# Editing a nanobody against a bacterial nucleotidyl transferase domain

The starting design is a 113-residue nanobody, set against a bacterial polymerase nucleotidyl transferase domain-containing protein. The structures here are all modeled, and every effect on binding is a prediction drawn from them.

Target: MTATLQSVTDKVLPVLKEAGVTKSSLFGSYVRGDYRKDSDVDILVELPKGNSLLDLVRLEKKLEKALGKRVDLLTYNSVHPLLKDYISKDQLQIL

Starting nanobody: DVQLVESGGGLVQPGGSLRLSCAASESIFSFYTMAWYRQGPGEQRELVAVIDSKGNADYADSVKGRFTISRDNAKNMVYLLMSNLRPEDTAVYYCNRRTSGPWGQGTQVTVSS

In silico complex, binder last:
């Protein structure tokens, strides 16, 4: 795991754990290593049972605050079919 | 970055209805969870309604049963149908895929007799 990817993971994990998330992955440009300064951090989570899409949006805000970067937060169940192959190639489970 | 333009606001009496529109500049919009926010006078921006890429929706308690979020991915549009409007729904309404912005101009909704 690169130093940058470890830094992202270290900032993300406390927020996810506080939110009750037990399964999460990074994907996209940060996993591939081709991110730019303005690249979003792409994150998959499995929301705790009983959470809503409002909770997803609120979690995304907390993650953005912790990272100081824009975050695209998806759930494993809501991944668009066109993205599934893209994500499966470059996924790194962090939780 | 996706540019988003809100429209459809206006002045309406209590109990009335409005339909807000959010036009996205790029088709990649269809892959993202989208949300409507509102900011009343002197208030912080609050989350109102959320819709995921599959069309599942959730709402803030203050608007549940009165507002309906929907999307048309072929047209790169998100809508907010607001029914049974109350004076406390008066705000500038914004659509966005992020909680941190960037924010558009928004569209003003004023509910007053």
């Amino acid at each position: 795991m690169t130093a940058t990817l470890q830094s992202v993971t270290d900032k993300v994990l406390p927020v996810l754990k506080e939110a009750g998330v037990t399964k999460s992955s990074l994907f996209g440009s940060y996993v591939r290593g081709d991110y730019r300064k303005d690249s979003d951090v792409d994150i998959l989570v499995e929301l705790p049972k009983g959470n809503s899409l409002l909770d997803l949006v609120r979690l995304e805000k907390k993650l953005e605050k912790a990272l100081g970067k824009r975050v695209d937060l998806l759930t494993y169940n809501s991944v668009h079919p066109l993205l599934k192959d893209y994500i499966s190639k470059d996924q790194l489970q962090i939780l | 970055d996706v540019q988003l333009v809100e429209s459809g606001g206006g002045l309406v009496q209590p109990g009335g209805s409005l339909r807000l529109s959010c036009a996205a500049s790029e088709s990649i919009f269809s892959f993202y969870t989208m949300a409507w926010y509102r900011q009343g006078p002197g208030e912080q921006r609050e989350l109102v309604a959320v819709i995921d890429s599959k069309g599942n929706a959730d709402y803030a308690d203050s608007v549940k049963g009165r507002f309906t979020i929907s999307r048309d991915n072929a047209k790169n549009m998100v809508y907010l149908l607001m029914s049974n409007l109350r004076p406390e729904d008066t705000a500038v309404y914004y659509c966005n895929r992020r909680t941190s912005g960037p924010w558009g101009q928004g569209t003003q909704v004023t509910v007053s007799s």

Numbering runs sequentially along each chain, without an antibody scheme. The nanobody's framework residue L47 and CDR2 residue V50 cover a hydrophobic helix on the target, around L53, L54 and V57. In CDR1, F31 rests on target H80, L82 and L83. In CDR3, R97 and R98 form salt bridges with target D40 and D72.

Each mutant is built on the best design so far, the template, and compared with it. Edited positions always belong to the nanobody.

## 1. Positions 52 and 53

In CDR2, D52 lies against target L53, and S53 hydrogen-bonds to the backbone of target S78. Does changing D to Q at position 52 and S to Y at position 53 help or harm?

It helps predicted binding, and both edits enter the template. Q52 keeps the old contact and hydrogen-bonds to target T75 and S78, while Y53 settles against target H80 and P81. The longer amide's reach and the ring's broad face could each contribute.

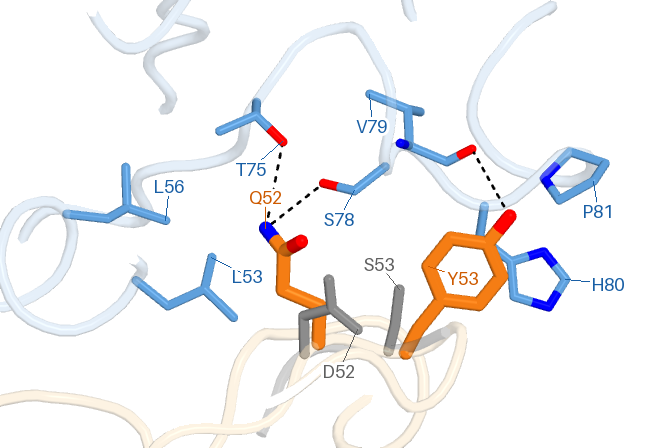
D to Q at 52 and S to Y at 53, with old side chains gray, new ones orange and target residues, including L53, T75, S78, H80 and P81, blue. Only one of the repeated predictions is pictured each time, with dashes for its possible hydrogen bonds; a bond that most other predictions lack is treated as absent in the text.

## 2. Positions 53, 99 and 100

Y53 leans on target H80 and P81; in CDR3, T99 touches target K61 and S100 hydrogen-bonds to target E64. Would Y to H at position 53, T to S at position 99 and S to L at position 100 be an upgrade?

No, a predicted downgrade. H53 trades P81 for target S78 and V79, and S99 still meets K61. Leucine touches K61 and E64 but has no hydroxyl to offer the acid, which may be part of the cost.

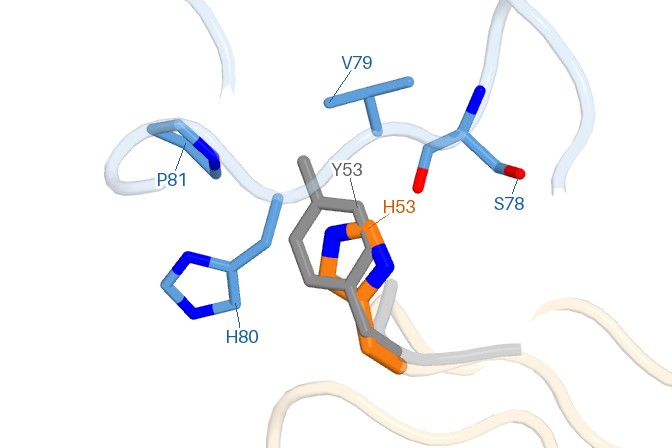
Y to H at 53, beside target S78, V79, H80 and P81.

## 3. Positions 53 and 97

Y53 covers target H80 and P81, and R97 pairs with target D40 and D72. Is binding diminished by Y to P at position 53 with R to K at position 97?

Yes, the model has it diminished. Proline only grazes target S78, and lysine holds D72 alone. Arginine's broad charged tip may span these acids better, though the CDR2 edit could also be responsible.

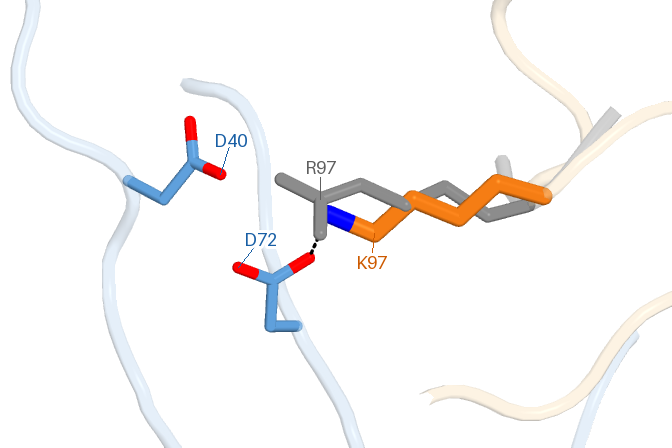
R to K at 97, with target D40 and D72.

## 4. Positions 32 and 97

In CDR1, Y32 rests on target D72, which R97 engages along with D40. Take Y to R at position 32 and R to H at position 97: stronger, weaker or no change?

Essentially no predicted change, so the template stays. H97 makes no lasting contact and the nanobody's R98 loses D72, but R32 now bridges to D40 and D72. The acidic patch seems to accept a positive partner from either loop.

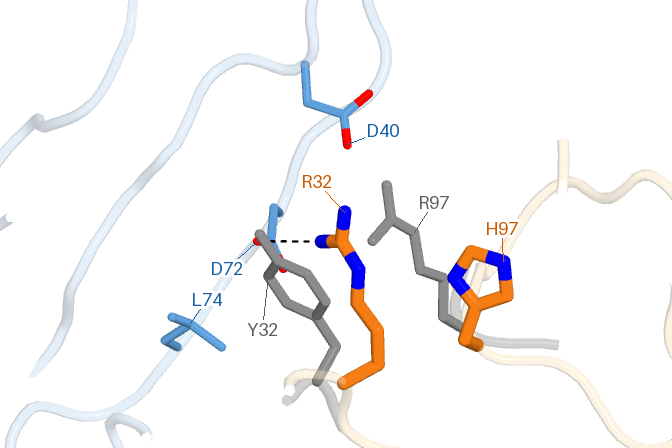
Y to R at 32 and R to H at 97, near target D40, D72 and L74.

## 5. Positions 59 and 99

Y59 in CDR2 only brushes target L54, and T99 touches target K61. Would Y to V at position 59 with T to L at position 99 make a stronger or weaker candidate?

Neither; predicted binding is about equivalent. The new residues keep much the same contacts, which may be why, although the nanobody's R98 gains a salt bridge to target E64.

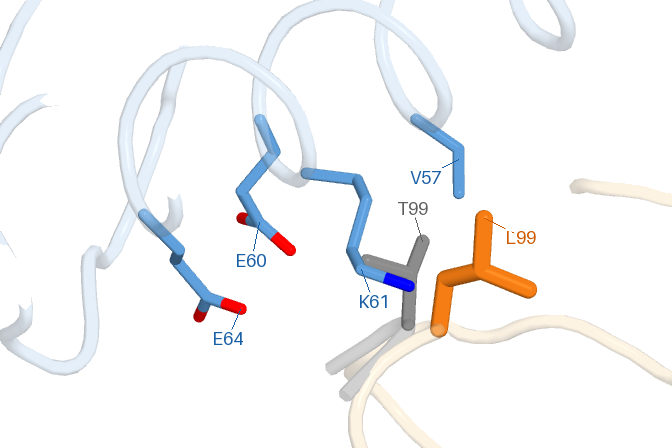
T to L at 99, facing target V57, E60, K61 and E64.

## 6. Positions 31 and 98

F31 sits on target H80, L82 and L83. R98 pairs with target D40 and D72 while lying against the similarly charged target R70. Does F to E at position 31 with R to I at position 98 help or harm?

It harms predicted binding badly, leaving no reliable pose to inspect. Plausibly, a charge is unwelcome among the leucines, or a hydrocarbon among the acids, or both.

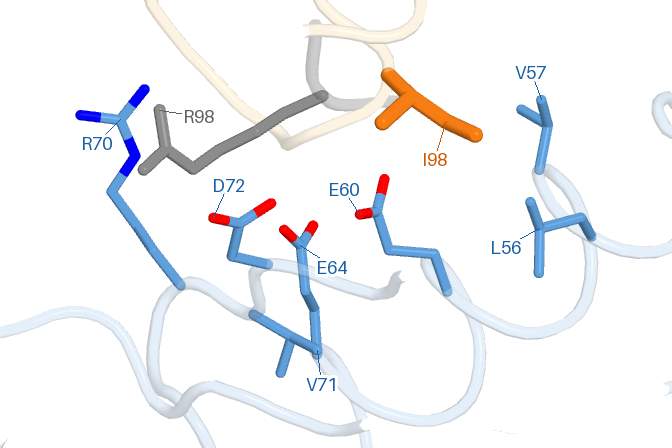
R to I at 98, with target E64, R70, V71 and D72.

## 7. Positions 32 and 53

Y32 touches target D72, and Y53 touches target H80 and P81. Suppose we swap Y to F at position 32 and Y to S at position 53. Is that an upgrade?

No, the prediction is more of a wash, and the template stands. F32 keeps D72 without a hydroxyl. S53 makes only glancing contact, while neighboring K54 picks up target S78. The ring at 53 appears dispensable here, hinting that Q52 mattered in the first mutant.

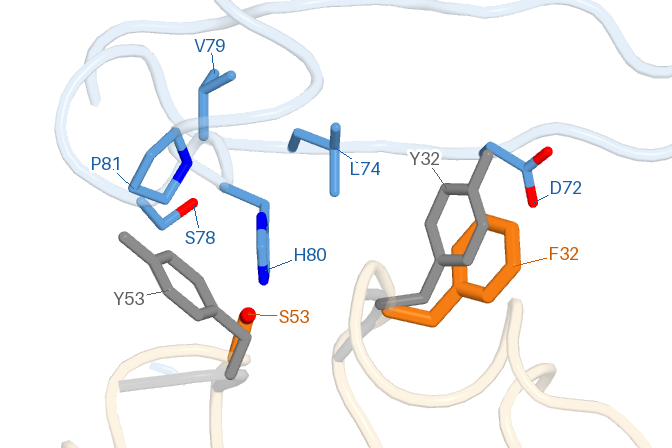
Y to F at 32 and Y to S at 53, with target D72, S78, H80 and P81.

## 8. Positions 50 and 99

V50 nestles against target L53, L54 and V57, and T99 against target K61. Is binding diminished by V to I at position 50 with T to D at position 99?

Yes, predicted binding is greatly diminished, and the nanobody cannot be placed with confidence. Isoleucine might crowd a snug site, and aspartate might be repelled by target E60 and E64.

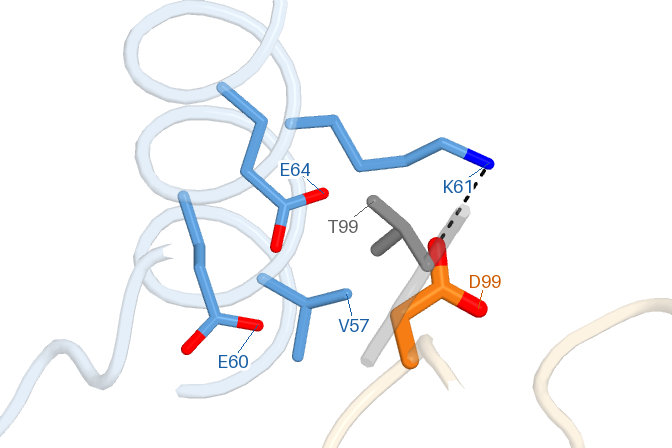
T to D at 99, near target V57, E60, K61 and E64.

## 9. Positions 31, 98 and 99

F31 covers target H80, L82 and L83; R98 meets target D40, D72 and R70; T99 touches target K61. Where do F to M at position 31, R to N at position 98 and T to P at position 99 fall: stronger, weaker or no change?

Stronger, by prediction, and all three join the template. M31 keeps the same partners. N98 hydrogen-bonds to target E64, D72 and the V71 backbone without putting a positive charge beside R70. P99 spreads along the target helix over V57, E60, K61 and E64. Less repulsion, broader packing and a stiffer loop are all possible reasons.

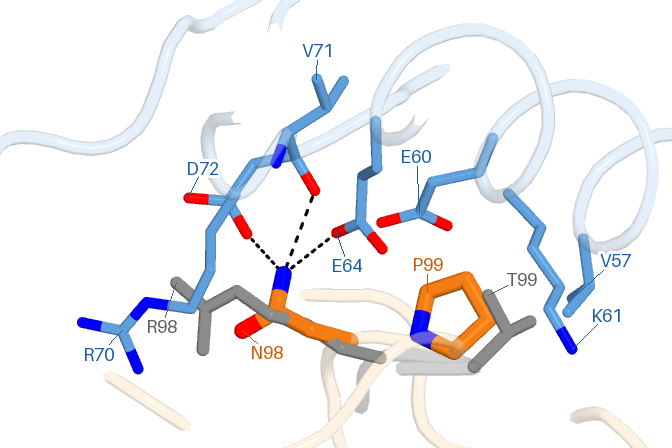
R to N at 98 and T to P at 99, with target V57, E60, K61, E64, R70, V71 and D72.

## 10. Positions 32, 53 and 59

Y32 now touches target D72 and L74, Y53 lies on target H80 and P81, and Y59 skims target L54. Is the candidate stronger or weaker with Y to N at position 32, Y to R at position 53 and Y to I at position 59?

Weaker, the model suggests. N32 gives up D72 and hydrogen-bonds to target S78, R53 keeps only H80, and I59 stays peripheral. The unedited M31 loses target H80 and L83, and Q52 loses its bond to target T75, so the damage may come through neighbors.

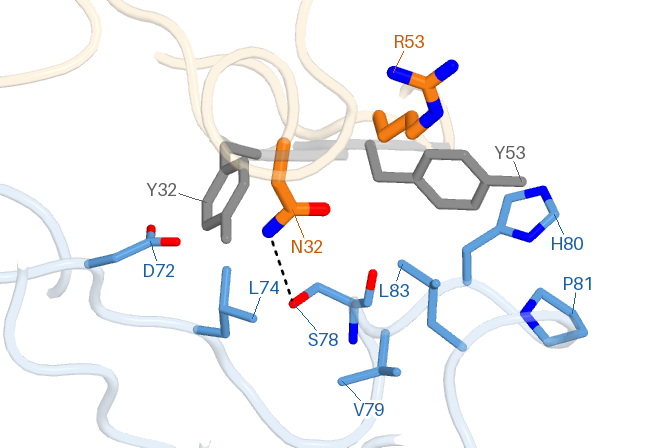
Y to N at 32 and Y to R at 53, with target D72, L74, S78, H80 and P81.

## 11. Positions 58 and 97

D58 in CDR2 hydrogen-bonds to the backbone of target L53, and R97 pairs with target D40 and D72. Does D to W at position 58 with R to K at position 97 help or harm?

It harms predicted binding. This time lysine retains the salt bridges. W58 packs against target L53 and L54 but drops the hydrogen bond, and the nanobody's L47 and V50 lose L54. The bulky ring may be displacing them, though lysine cannot be cleared.

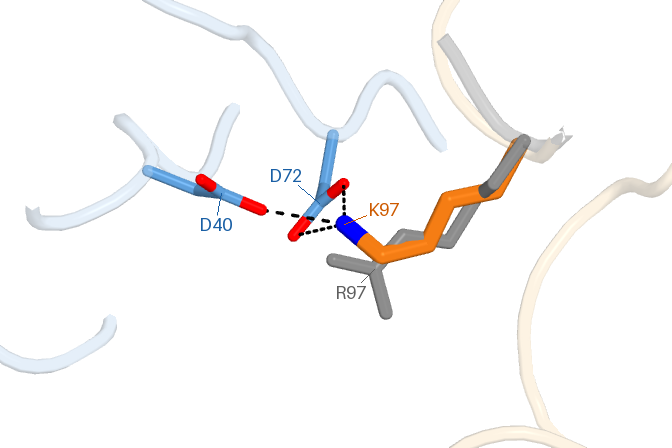
R to K at 97, opposite target D40 and D72.

## 12. Positions 56 and 102

N56 in CDR2 lightly touches target L53 and S78, and P102 in CDR3 grazes target R70. Would N to Q at position 56 and P to Q at position 102 be an upgrade?

No, a steep predicted downgrade. Q56 rests on L53, and Q102 finds no stable partner. Elsewhere, Q52 loses its bond to target T75 and N98 its bond to target D72. The edited residues' own contacts hardly explain this; perhaps the originals support the loops' shapes.

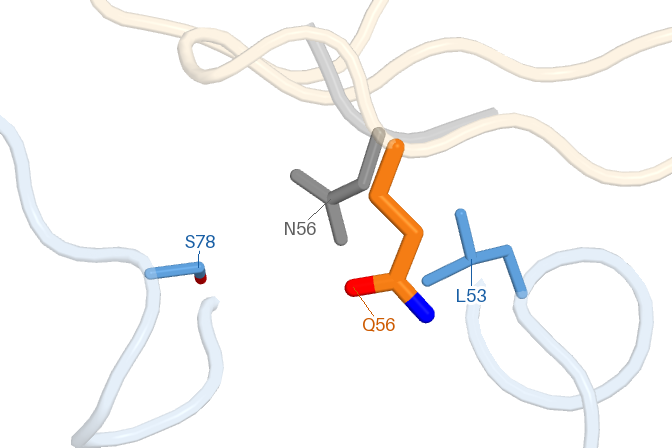
N to Q at 56, beside target L53 and S78.

## 13. Positions 53 and 58

Y53 meets target H80 and P81, and D58 holds the backbone of target L53. Is binding diminished by Y to L at position 53 with D to E at position 58?

Yes, sharply, in the prediction. E58 keeps the backbone bond and adds target S52. The new leucine touches target H80 and L83, both of which M31 loses, and Q52 again lets go of target T75. CDR1 contacts shift too, with F29 reaching target L82 and L83, suggesting a less favorable seating.

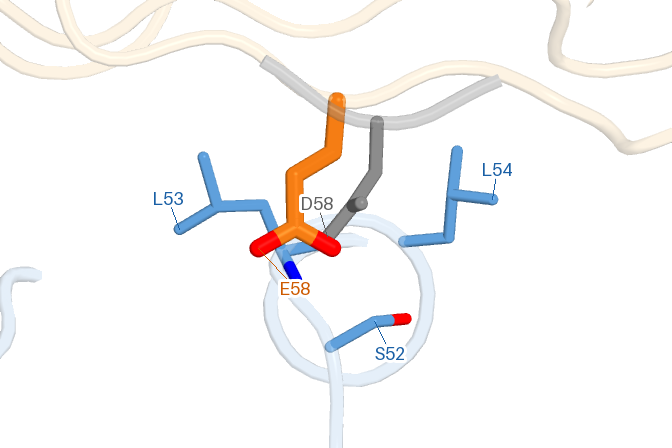
D to E at 58, with target S52, L53 and L54.

## 14. Positions 50 and 53

V50 contacts target L53, L54 and V57, and Y53 contacts target H80 and P81. Sort V to S at position 50 with Y to H at position 53: stronger, weaker or no change?

Much weaker, as modeled, with no trustworthy pose. A small polar serine probably covers the hydrophobic helix poorly, but histidine at 53 also appeared in an earlier losing mutant.

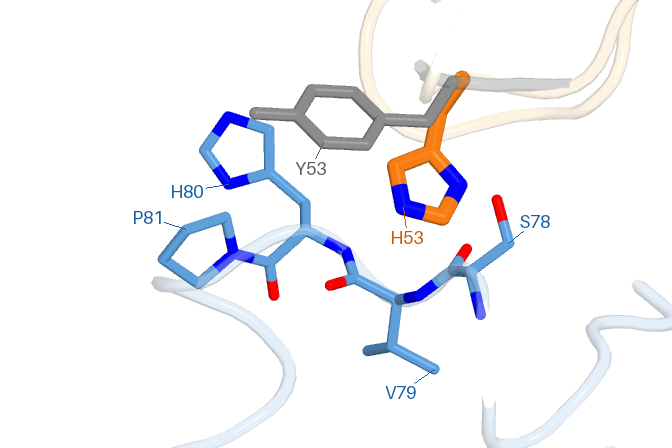
Y to H at 53, with the mutant overlaid on the template's pose near target S78, V79, H80 and P81.

## 15. Positions 33 and 59

T33 in CDR1 scarcely reaches target L73 and L74, and Y59 brushes target L54. Would T to N at position 33 with Y to L at position 59 make a stronger or weaker candidate?

Stronger, the prediction says, and this mutant becomes the template. N33 hydrogen-bonds to the backbone of L73, in a target strand, and Y53 extends onto target S78 and V79. Since L59 remains peripheral, the new hydrogen bond is the likelier cause, though neither edit is tested alone.

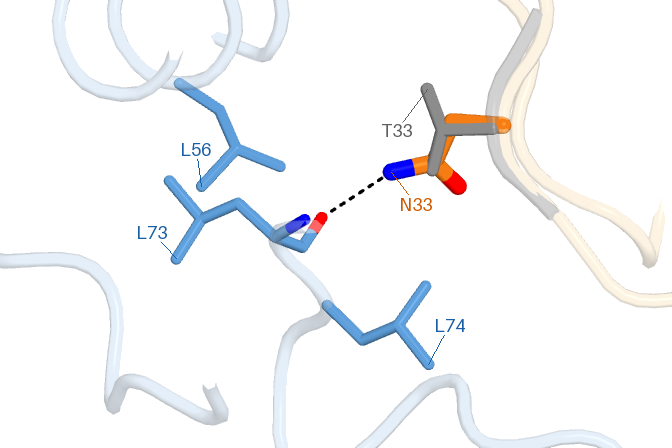
T to N at 33, with target L56, L73 and L74.

## 16. Positions 50 and 52

V50 sits against target L53, L54 and V57, while Q52 touches L53 and hydrogen-bonds to target T75 and S78. Does V to L at position 50 with Q to S at position 52 help or harm?

It harms predicted binding severely, and no convincing pose emerges. Leucine may not fit where valine does, and serine is probably too short to replace glutamine's bonds.

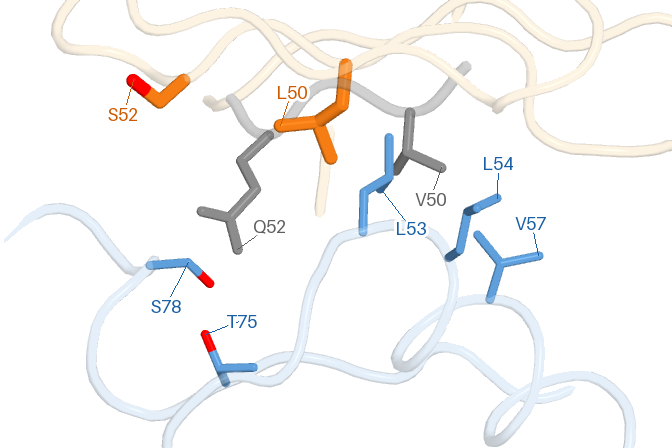
V to L at 50 and Q to S at 52, with target L53, L54, V57, T75 and S78.

## What this target wants

The best design is mutant 15, with a confidently modeled interface and far better predicted binding than the start. It carries forward M31, N33, Q52, Y53, L59, N98 and P99.

Final nanobody: DVQLVESGGGLVQPGGSLRLSCAASESIFSMYNMAWYRQGPGEQRELVAVIQYKGNADLADSVKGRFTISRDNAKNMVYLLMSNLRPEDTAVYYCNRNPSGPWGQGTQVTVSS

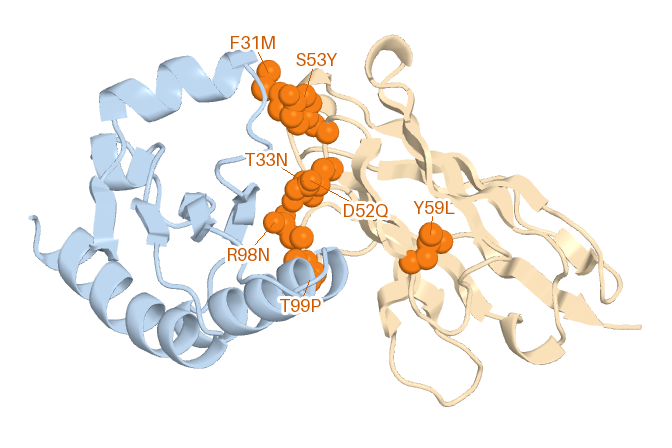
The whole final complex, target pale blue and nanobody pale orange, with side chains that differ from the start as orange spheres.

Because edits always come in groups, single-position preferences are inferences. The predictions favor hydrophobic cover in two places: L47 and a compact V50 on the target's L53, L54 and V57, and a nonpolar residue at 31 on its H80, L82 and L83. Y32 and Y53 add packing, though some replacements are tolerated.

They also favor amides that supply hydrogen bonds: N33 to the target's L73 backbone, Q52 to its T75 and S78, and N98 to its D72 and V71 backbone. The target's D40 and D72 suit a positive partner, here R97. D58 anchors the target's L53 backbone, while P99 and S100 fit the helix around its E64.

The predictions argue against resizing V50, enlarging D58, placing acids at 31 or 99, and treating N56 and P102 as free to change just because they make little contact.